Client: Which surface of the target does this minibinder cover?

Consultant: It lies across two helical regions of ribosome-binding factor A from a Clostridiales bacterium, and over the strands between them. All structures and outcomes here are computed predictions, untested by experiment.

Client: Here is the target sequence: MAQYRQNRIAEEIKKNLDKIIREEIRDPRVTGTFSITRVEPTKDLRYAKVYVSALEEDKLEEMVKALKGAAGLLRRELGHAINLRFTPELQFIADRNIAYGMHIAGVLKQVLGDETHDKQEESQ

And the 68-residue starting binder: SERLRKFKEFLEKQLNEISELFQEFMERKEKYSEKLVEEISDDYNFWRDMKEAQIDDTEEMIEEEESQ

Computed backbone of the complex, before any changes:
Amino acid sequence: MAQYRQNRIAEEIKKNLDKIIREEIRDPRVTGTFSITRVEPTKDLRYAKVYVSALEEDKLEEMVKALKGAAGLLRRELGHAINLRFTPELQFIADRNIAYGMHIAGVLKQVLGDETHDKQEESQ
Amino acid sequence: SERLRKFKEFLEKQLNEISELFQEFMERKEKYSEKLVEEISDDYNFWRDMKEAQIDDTEEMIEEEESQ
């Protein structure tokens, strides 16, 4: 029961925040290529972690900084949209999955092209 | 407009490209230490699961937007 309500609240925040950010934030650092990938509210609903991803990895940190600067505005608009008695404080976090994918690709390309890989095993 | 669809297409492209590299790596796994194969496989599988979830979430957001 408590878990179901927490999951429902998380999905409502995710959907409404995505729309609110696109409609209300004019900061050029917040590009239209973002996605909210996960929302994790605390059990007492004082805070909600909001994970953000973007197509341009090199712009993700600046986008998250802009969202952090707008957190008060976004919290206020979220409270109007969801009708919660207490609207959680929003903590924006960069979701580095795209960058992690590039890292994995880099390691794979290096290993596939590197013929000296076996030297480390032989050296003890 | 179709910003979320372009984002989803990028995610799918990344998933496919890295999965092809991983498959090529696994076809040659006998050239590498068991420890290296395990470490890369763990990283890839963890990343892949998160990427697939991200793609599913993006599709859900597209459906919600188009239902307005």
């Amino acid at each position: 029961m408590a878990q179901y309500r927490q999951n429902r609240i998380a999905e409502e925040i995710k959907k409404n925040l995505d729309k609110i950010i696109r409609e209300e934030i004019r900061d050029p650092r917040v590009t239209g290529t973002f996605s909210i990938t996960r929302v994790e509210p605390t059990k007492d609903l004082r805070y909600a972690k909001v994970y953000v991803s973007a197509l341009e990895e090199d712009k993700l940190e600046e986008m998250v900084k802009a969202l952090k600067g707008a957190a008060g505005l976004l919290r206020r608009e979220l409270g109007h949209a969801i009708n919660l008695r207490f609207t959680p404080e929003l903590q924006f976090i960069a979701d580095r999955n795209i960058a992690y994918g590039m890292h994995i690709a880099g390691v794979l390309k290096q290993v596939l092209g590197d013929e000296t890989h076996d030297k480390q095993e032989e050296s003890q | 407009s179709e910003r979320l669809r372009k984002f989803k297409e990028f995610l799918e492209k990344q998933l496919n490209e890295i999965s092809e590299l991983f498959q090529e790596f696994m076809e040659r796994k006998e050239k590498y230490s068991e420890k290296l194969v395990e470490e890369i496989s763990d990283d890839y599988n963890f990343w892949r699961d998160m990427k697939e979830a991200q793609i599913d979430d993006t599709e859900e957001m597209i459906e919600e937007e188009e239902s307005q």

What does the substitution Glu60Ser do in the binder's second helix?

Consultant: The modelled interface is about as good as before. Binder Glu60 sits near the like-charged target Glu11, whereas serine makes no lasting contact. Any relief may be offset elsewhere, since binder Glu65 approaches target Asp18 and binder Trp47 stops packing against target Asn97. The starting design remains the running best.

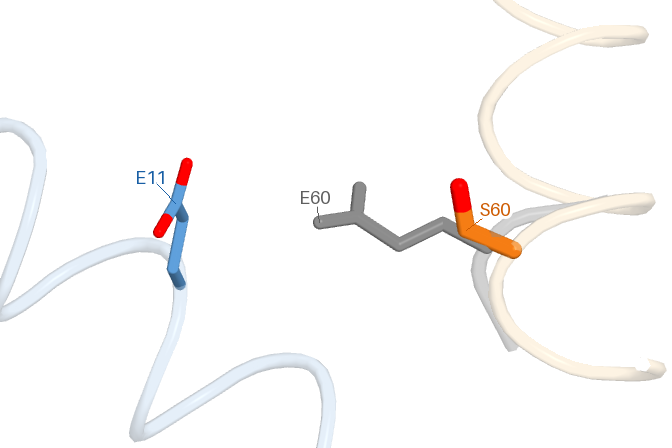
Glu60Ser near target Glu11, with the old side chain gray, the new one orange and the target blue. Only one of the repeated predictions is pictured each time, with dashes for its possible hydrogen bonds; some don't hold up in repeat predictions, and the text doesn't count them.

Client: What about Tyr32Phe, in the loop between the binder's helices?

Consultant: It performs on a par in silico and is not kept. Both rings rest against target Val111, so the hydroxyl seems dispensable here. Elsewhere, binder Phe7 loses target Ile98, binder Glu65 loses its salt bridge to target Arg22, and binder Glu60 leaves target Glu11.

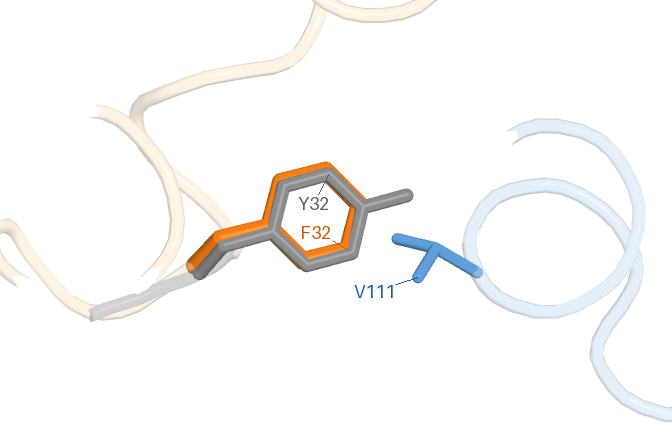
Tyr32Phe beside target Val111, with the old binder laid onto the new pose.

Client: And Phe22Tyr, in the first helix?

Consultant: There is no appreciable change, so the running best stands. Either ring only grazes target Leu108, and the added hydroxyl finds no partner on the target.

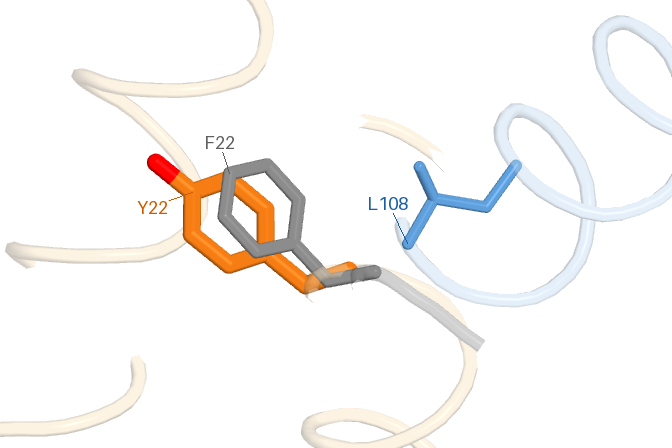
Phe22Tyr near target Leu108.

Client: How does a candidate with Ile18His and Trp47Phe, one in each helix, fare?

Consultant: The modelled interface deteriorates sharply, with no reliable placement of the binder. In the running best, Ile18 lies against target Gly101 and Ala105. Binder Trp47 covers target Asn97, Tyr100, Gly101 and Ile104 and hydrogen-bonds to the Asn97 backbone. Histidine brings polarity to a nonpolar patch, while phenylalanine is smaller than tryptophan and lacks its ring NH. Either could be responsible.

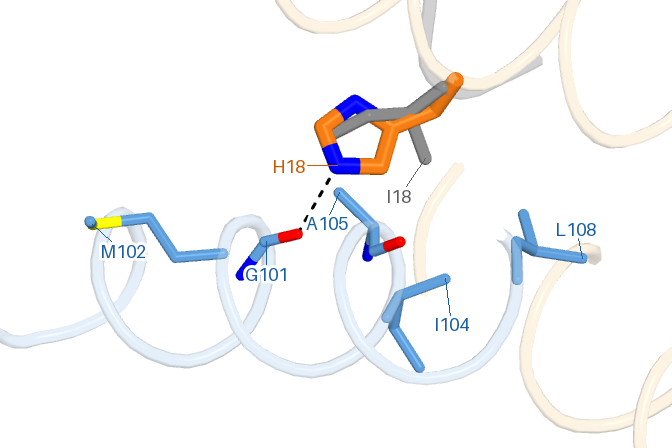
Ile18His with target Gly101, Ile104 and Ala105.

Client: What happens with Met61Leu in the second helix and Gln68Glu at the binder's tail?

Consultant: This candidate outperforms the running best in silico, and both substitutions carry forward. Leucine packs against target Asp18, as methionine does. Gln68 only brushes target Lys19, whereas glutamate forms a salt bridge with it. That charge pairing is a plausible contributor, but its effect cannot be separated from the leucine's.

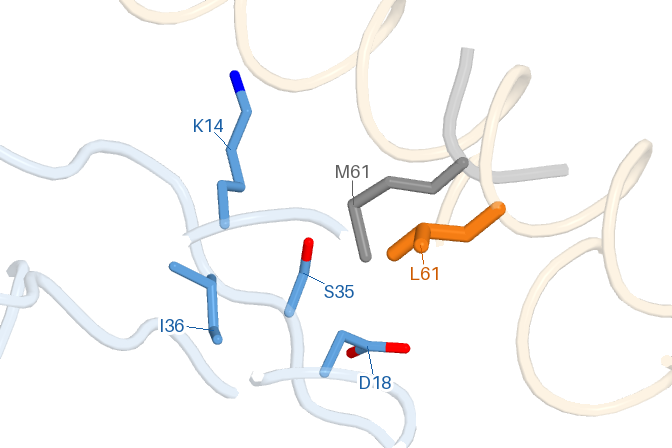
Met61Leu with target Lys14, Asp18, Ser35 and Ile36.

Client: What about Leu21Glu in the first helix with Tyr44His in the second?

Consultant: It underperforms badly in silico, and its position on the target becomes uncertain. Binder Leu21 nestles among target Ala105, Leu108 and Lys109, while binder Tyr44 just skims target Ile104. Burying a carboxylate in the leucine's place is probably costly even with a lysine nearby, though the histidine may contribute too.

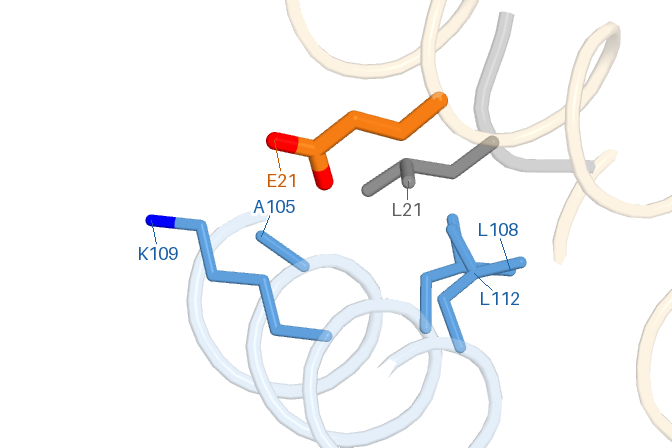
Leu21Glu among target Ala105, Leu108, Lys109 and Leu112.

Client: How does Tyr32Leu do in the loop?

Consultant: The modelled interface deteriorates. In the running best, Tyr32 packs against target Val111 and now also hydrogen-bonds to its backbone, whereas leucine keeps only the packing. The bridge from binder Glu68 to target Lys19 disappears, as does binder Glu60's unfavorable approach to target Glu11. Since phenylalanine is tolerated in the starting design, the aromatic ring may matter more than the hydrogen bond.

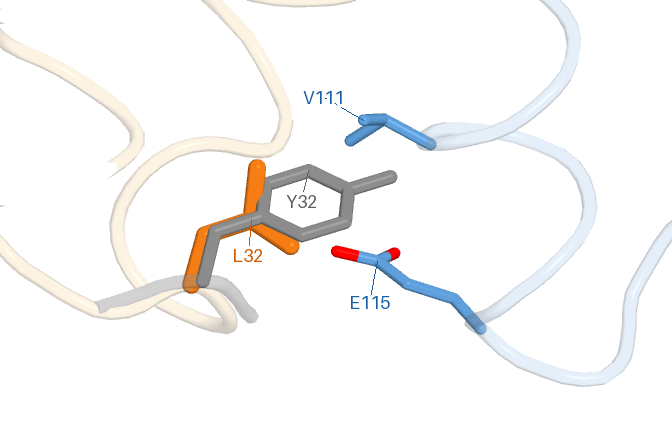
Tyr32Leu near target Val111 and Glu115, with the old binder laid onto the new pose.

Client: And Ile18Phe by itself?

Consultant: It underperforms by a wide margin in silico, giving no dependable binding arrangement. Binder Ile18 faces target Gly101 and Ala105, whose small size lets the helices approach closely. An aromatic ring probably does not fit there, which would also be consistent with the candidate containing His18.

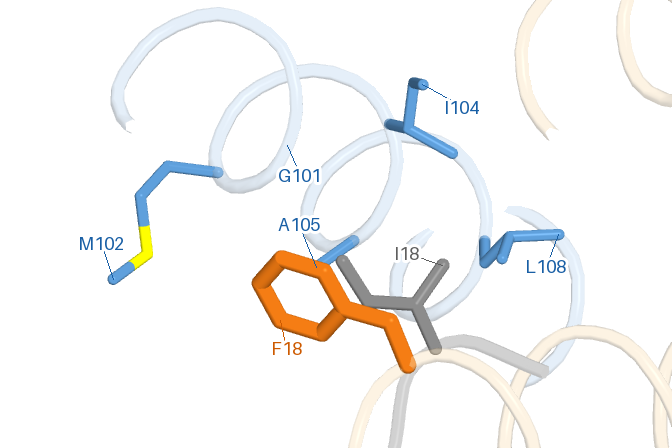
Ile18Phe facing target Gly101, Met102 and Ala105.

Client: What comes of Gln14Leu in the first helix together with Gln54Lys in the second?

Consultant: A large deterioration of the modelled interface follows, leaving the pose unresolved. Binder Gln14 packs against target Ile98 and hydrogen-bonds to its backbone, a bond leucine's side chain cannot make. Binder Gln54 touches target Thr37 and hydrogen-bonds to target Ser53, so lysine would put a long, charged chain against the strands. Neither substitution can be singled out.

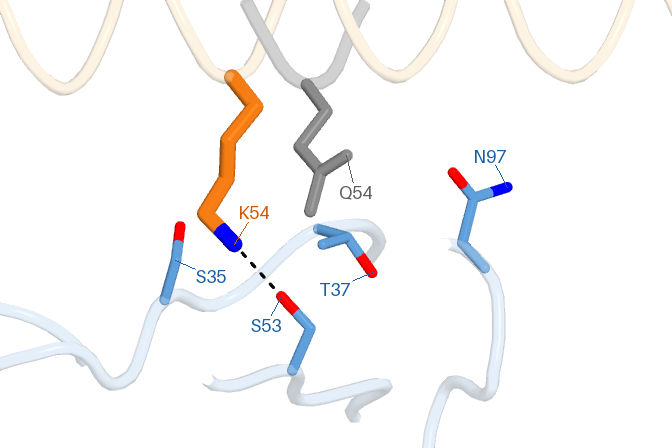
Gln54Lys with target Ser35, Thr37, Ser53 and Asn97.

Client: What does Asp43Glu do in the second helix?

Consultant: It comes out roughly level in silico, and aspartate stays. Asp43 packs against target Tyr100 and hydrogen-bonds to it, while the longer glutamate only brushes target Tyr100, His103 and Ile104. Binder Gln14 also loses its packing with target Ile98. The contacts do not explain why these losses cost so little.

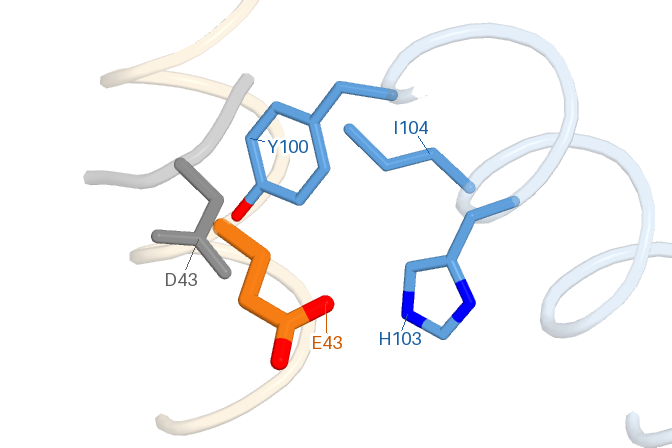
Asp43Glu with target Tyr100, His103 and Ile104.

Client: How about Gln14Tyr with Met50Val, in the first and second helices respectively?

Consultant: The modelled interface deteriorates severely, and no trustworthy pose emerges. Tyrosine's bulky ring may be unable to reproduce glutamine's bond to the target's Ile98 backbone. Binder Met50 makes only glancing contact with target Arg38 and Asn97, but valine is less suited to a helix and could also be involved.

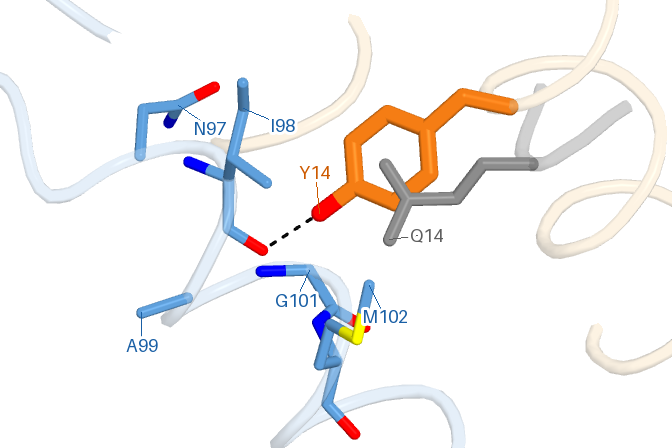
Gln14Tyr near target Asn97, Ile98 and Gly101.

Client: And Phe10Gln, in the first helix?

Consultant: This candidate underperforms in silico, and the binder cannot be placed with confidence. Phe10 rests on target Leu55 and Ile98, spanning nonpolar side chains from a loop and a helix. A flexible polar amide is probably a poor cover for that patch.

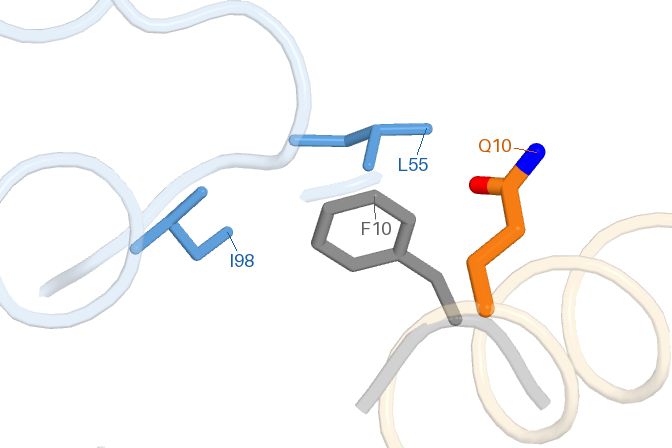
Phe10Gln beside target Leu55 and Ile98.

Client: What about Gln14Ala with Glu64Arg, near the end of the second helix?

Consultant: In silico it underperforms heavily, with no settled pose. Alanine removes the side-chain bond to target Ile98, and arginine puts a positive charge where Glu64 lightly touches target Lys15. Leucine, tyrosine and alanine at binder position 14 all accompany large setbacks, suggesting that glutamine matters, although each comes with a second substitution.

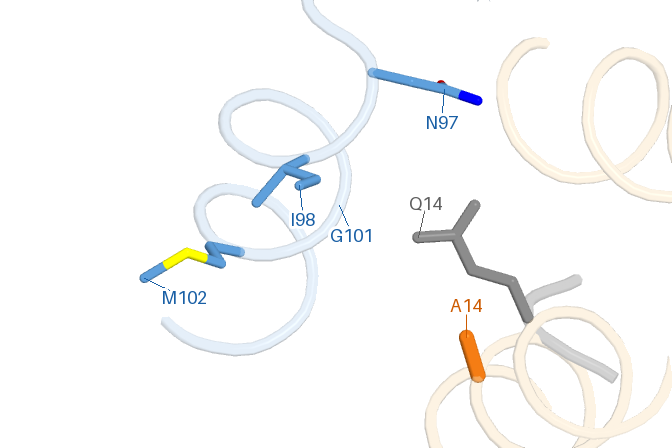
Gln14Ala near target Asn97, Ile98 and Met102.

Client: How does Gln54Ala fare alone?

Consultant: The modelled interface improves greatly, making this the running best. Alanine keeps the contact with target Thr37 and gives up the hydrogen bond to target Ser53. Binder Phe7 now reaches Thr37 too, binder Lys31 forms a salt bridge with target Glu115, and the backbone of binder Trp47 hydrogen-bonds to target Asn97. Binder Arg3 loses target Gly32, and binder Glu68 its bridge to target Lys19. A small side chain probably lets the helix settle better against the strands, which can be worth more than a hydrogen bond.

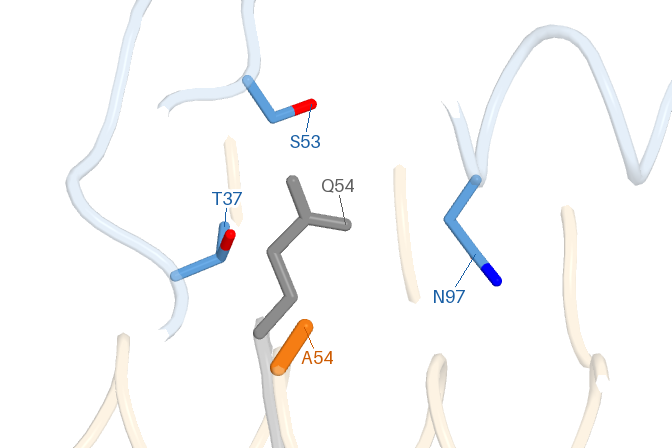
Gln54Ala with target Thr37, Ser53 and Asn97.

Client: With Ala54 in place, what does Asp43Glu do?

Consultant: Here it underperforms in silico. Glutamate again trades the hydrogen bond to target Tyr100 for faint contacts with Tyr100, His103 and Ile104. Binder Glu17 gains a salt bridge to target Lys109 and binder Phe46 meets Tyr100, but binder Arg3 and Phe7 lose target Phe34 and Thr37, respectively. A substitution tolerated in one background can be costly in another, perhaps because the binder now sits differently.

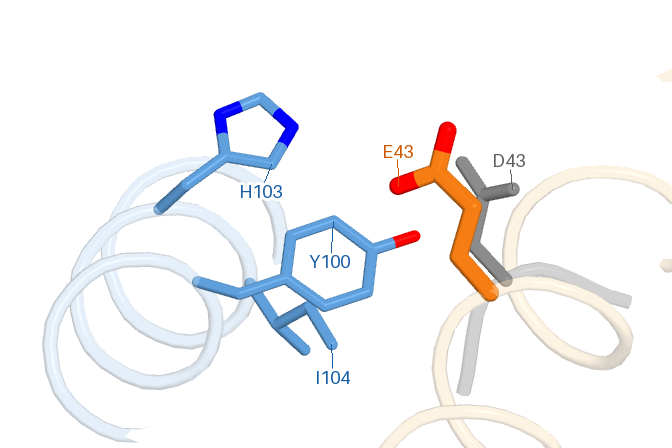
Asp43Glu beside target Tyr100, His103 and Ile104.

Client: And Asp43Leu?

Consultant: The modelled interface deteriorates, so Asp43 stays. Leucine cannot hydrogen-bond to target Tyr100 and scarcely reaches it or Ile104. Binder Arg3 and Phe7 both lose target Phe34, and Phe7 also loses target Thr37. Taken with glutamate, this suggests that a short polar side chain suits the position in this background.

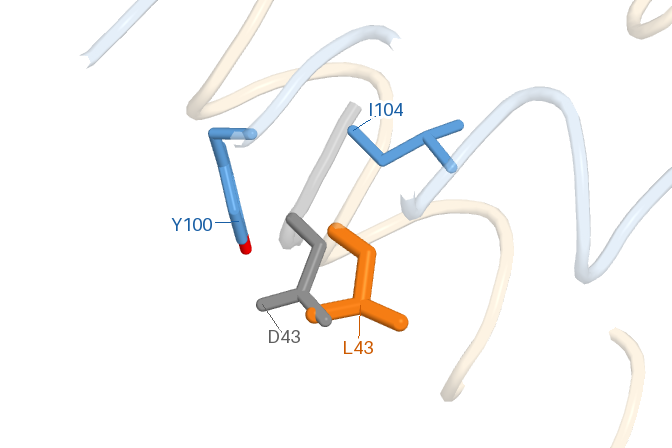
Asp43Leu with target Tyr100 and Ile104.

Client: What about Asp57Ser, in the second helix?

Consultant: It far outperforms the running best in silico and is kept. Aspartate forms a salt bridge with target Lys14 but lies near the negative target Glu11. Serine hydrogen-bonds to Lys14, still packs against it and target Thr37, and adds a hydrogen bond to the target's Ile36 backbone. Binder Leu4 and Phe7 gain target Ser35 and Ile98, respectively, while binder Arg3 stops packing against target Arg22 and Thr33. A small, neutral hydroxyl seems to suit this mixed-charge spot, reaching the strand without repelling Glu11.

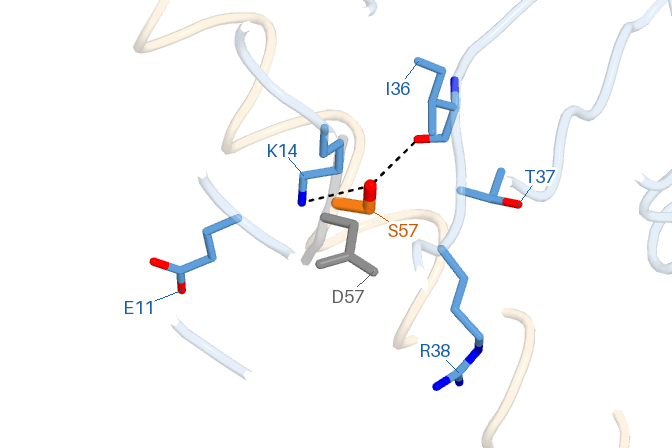
Asp57Ser with target Glu11, Lys14, Ile36 and Thr37.

Client: Which design is best overall?

Consultant: The one carrying Gln54Ala, Asp57Ser, Met61Leu and Gln68Glu. It greatly outperforms the start in silico, with a confidently predicted interface. Its sequence is: SERLRKFKEFLEKQLNEISELFQEFMERKEKYSEKLVEEISDDYNFWRDMKEAAIDSTEELIEEEESE

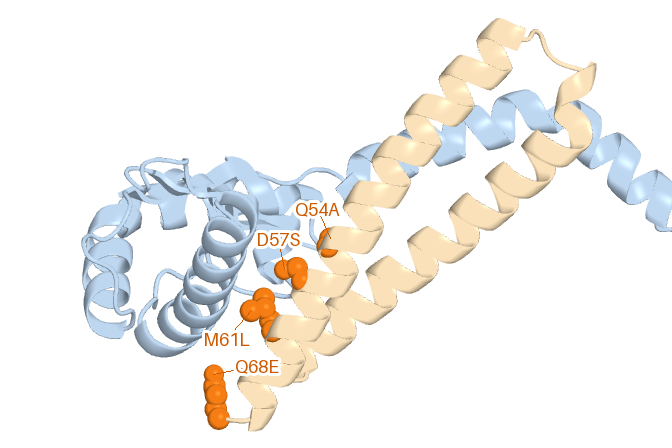
The final complex, with the target pale blue, the binder pale orange and side chains that differ from the start as orange spheres.

Client: What does this target want from a binder?

Consultant: The predictions favor a closely fitted nonpolar core. Aromatic binder residues Phe7 and Phe10 cover target Leu55 and Ile98, while Ile18, Leu21, Phe25 and Trp47 line the target helix from Asn97 to Val111, with an aromatic ring at binder position 32 at the far end. They also favor keeping the binder's hydrogen-bonding Gln14 and Asp43, opposite the target's Ile98 backbone and Tyr100. The support for Gln14, Leu21 and Trp47 comes from paired substitutions, and that for Phe7 and Phe25 from contacts alone.

Against the strands, the largest predicted gains come from small side chains, alanine at binder position 54 and serine at 57. Beyond them, the favored design has Leu61 and an acidic end facing target Lys15, Lys19 and Arg22. The predictions argue against a ring at binder position 18, a polar amide at 10, leucine at 32, and a longer or nonpolar side chain at 43, and more tentatively against a charge at 21 or 54.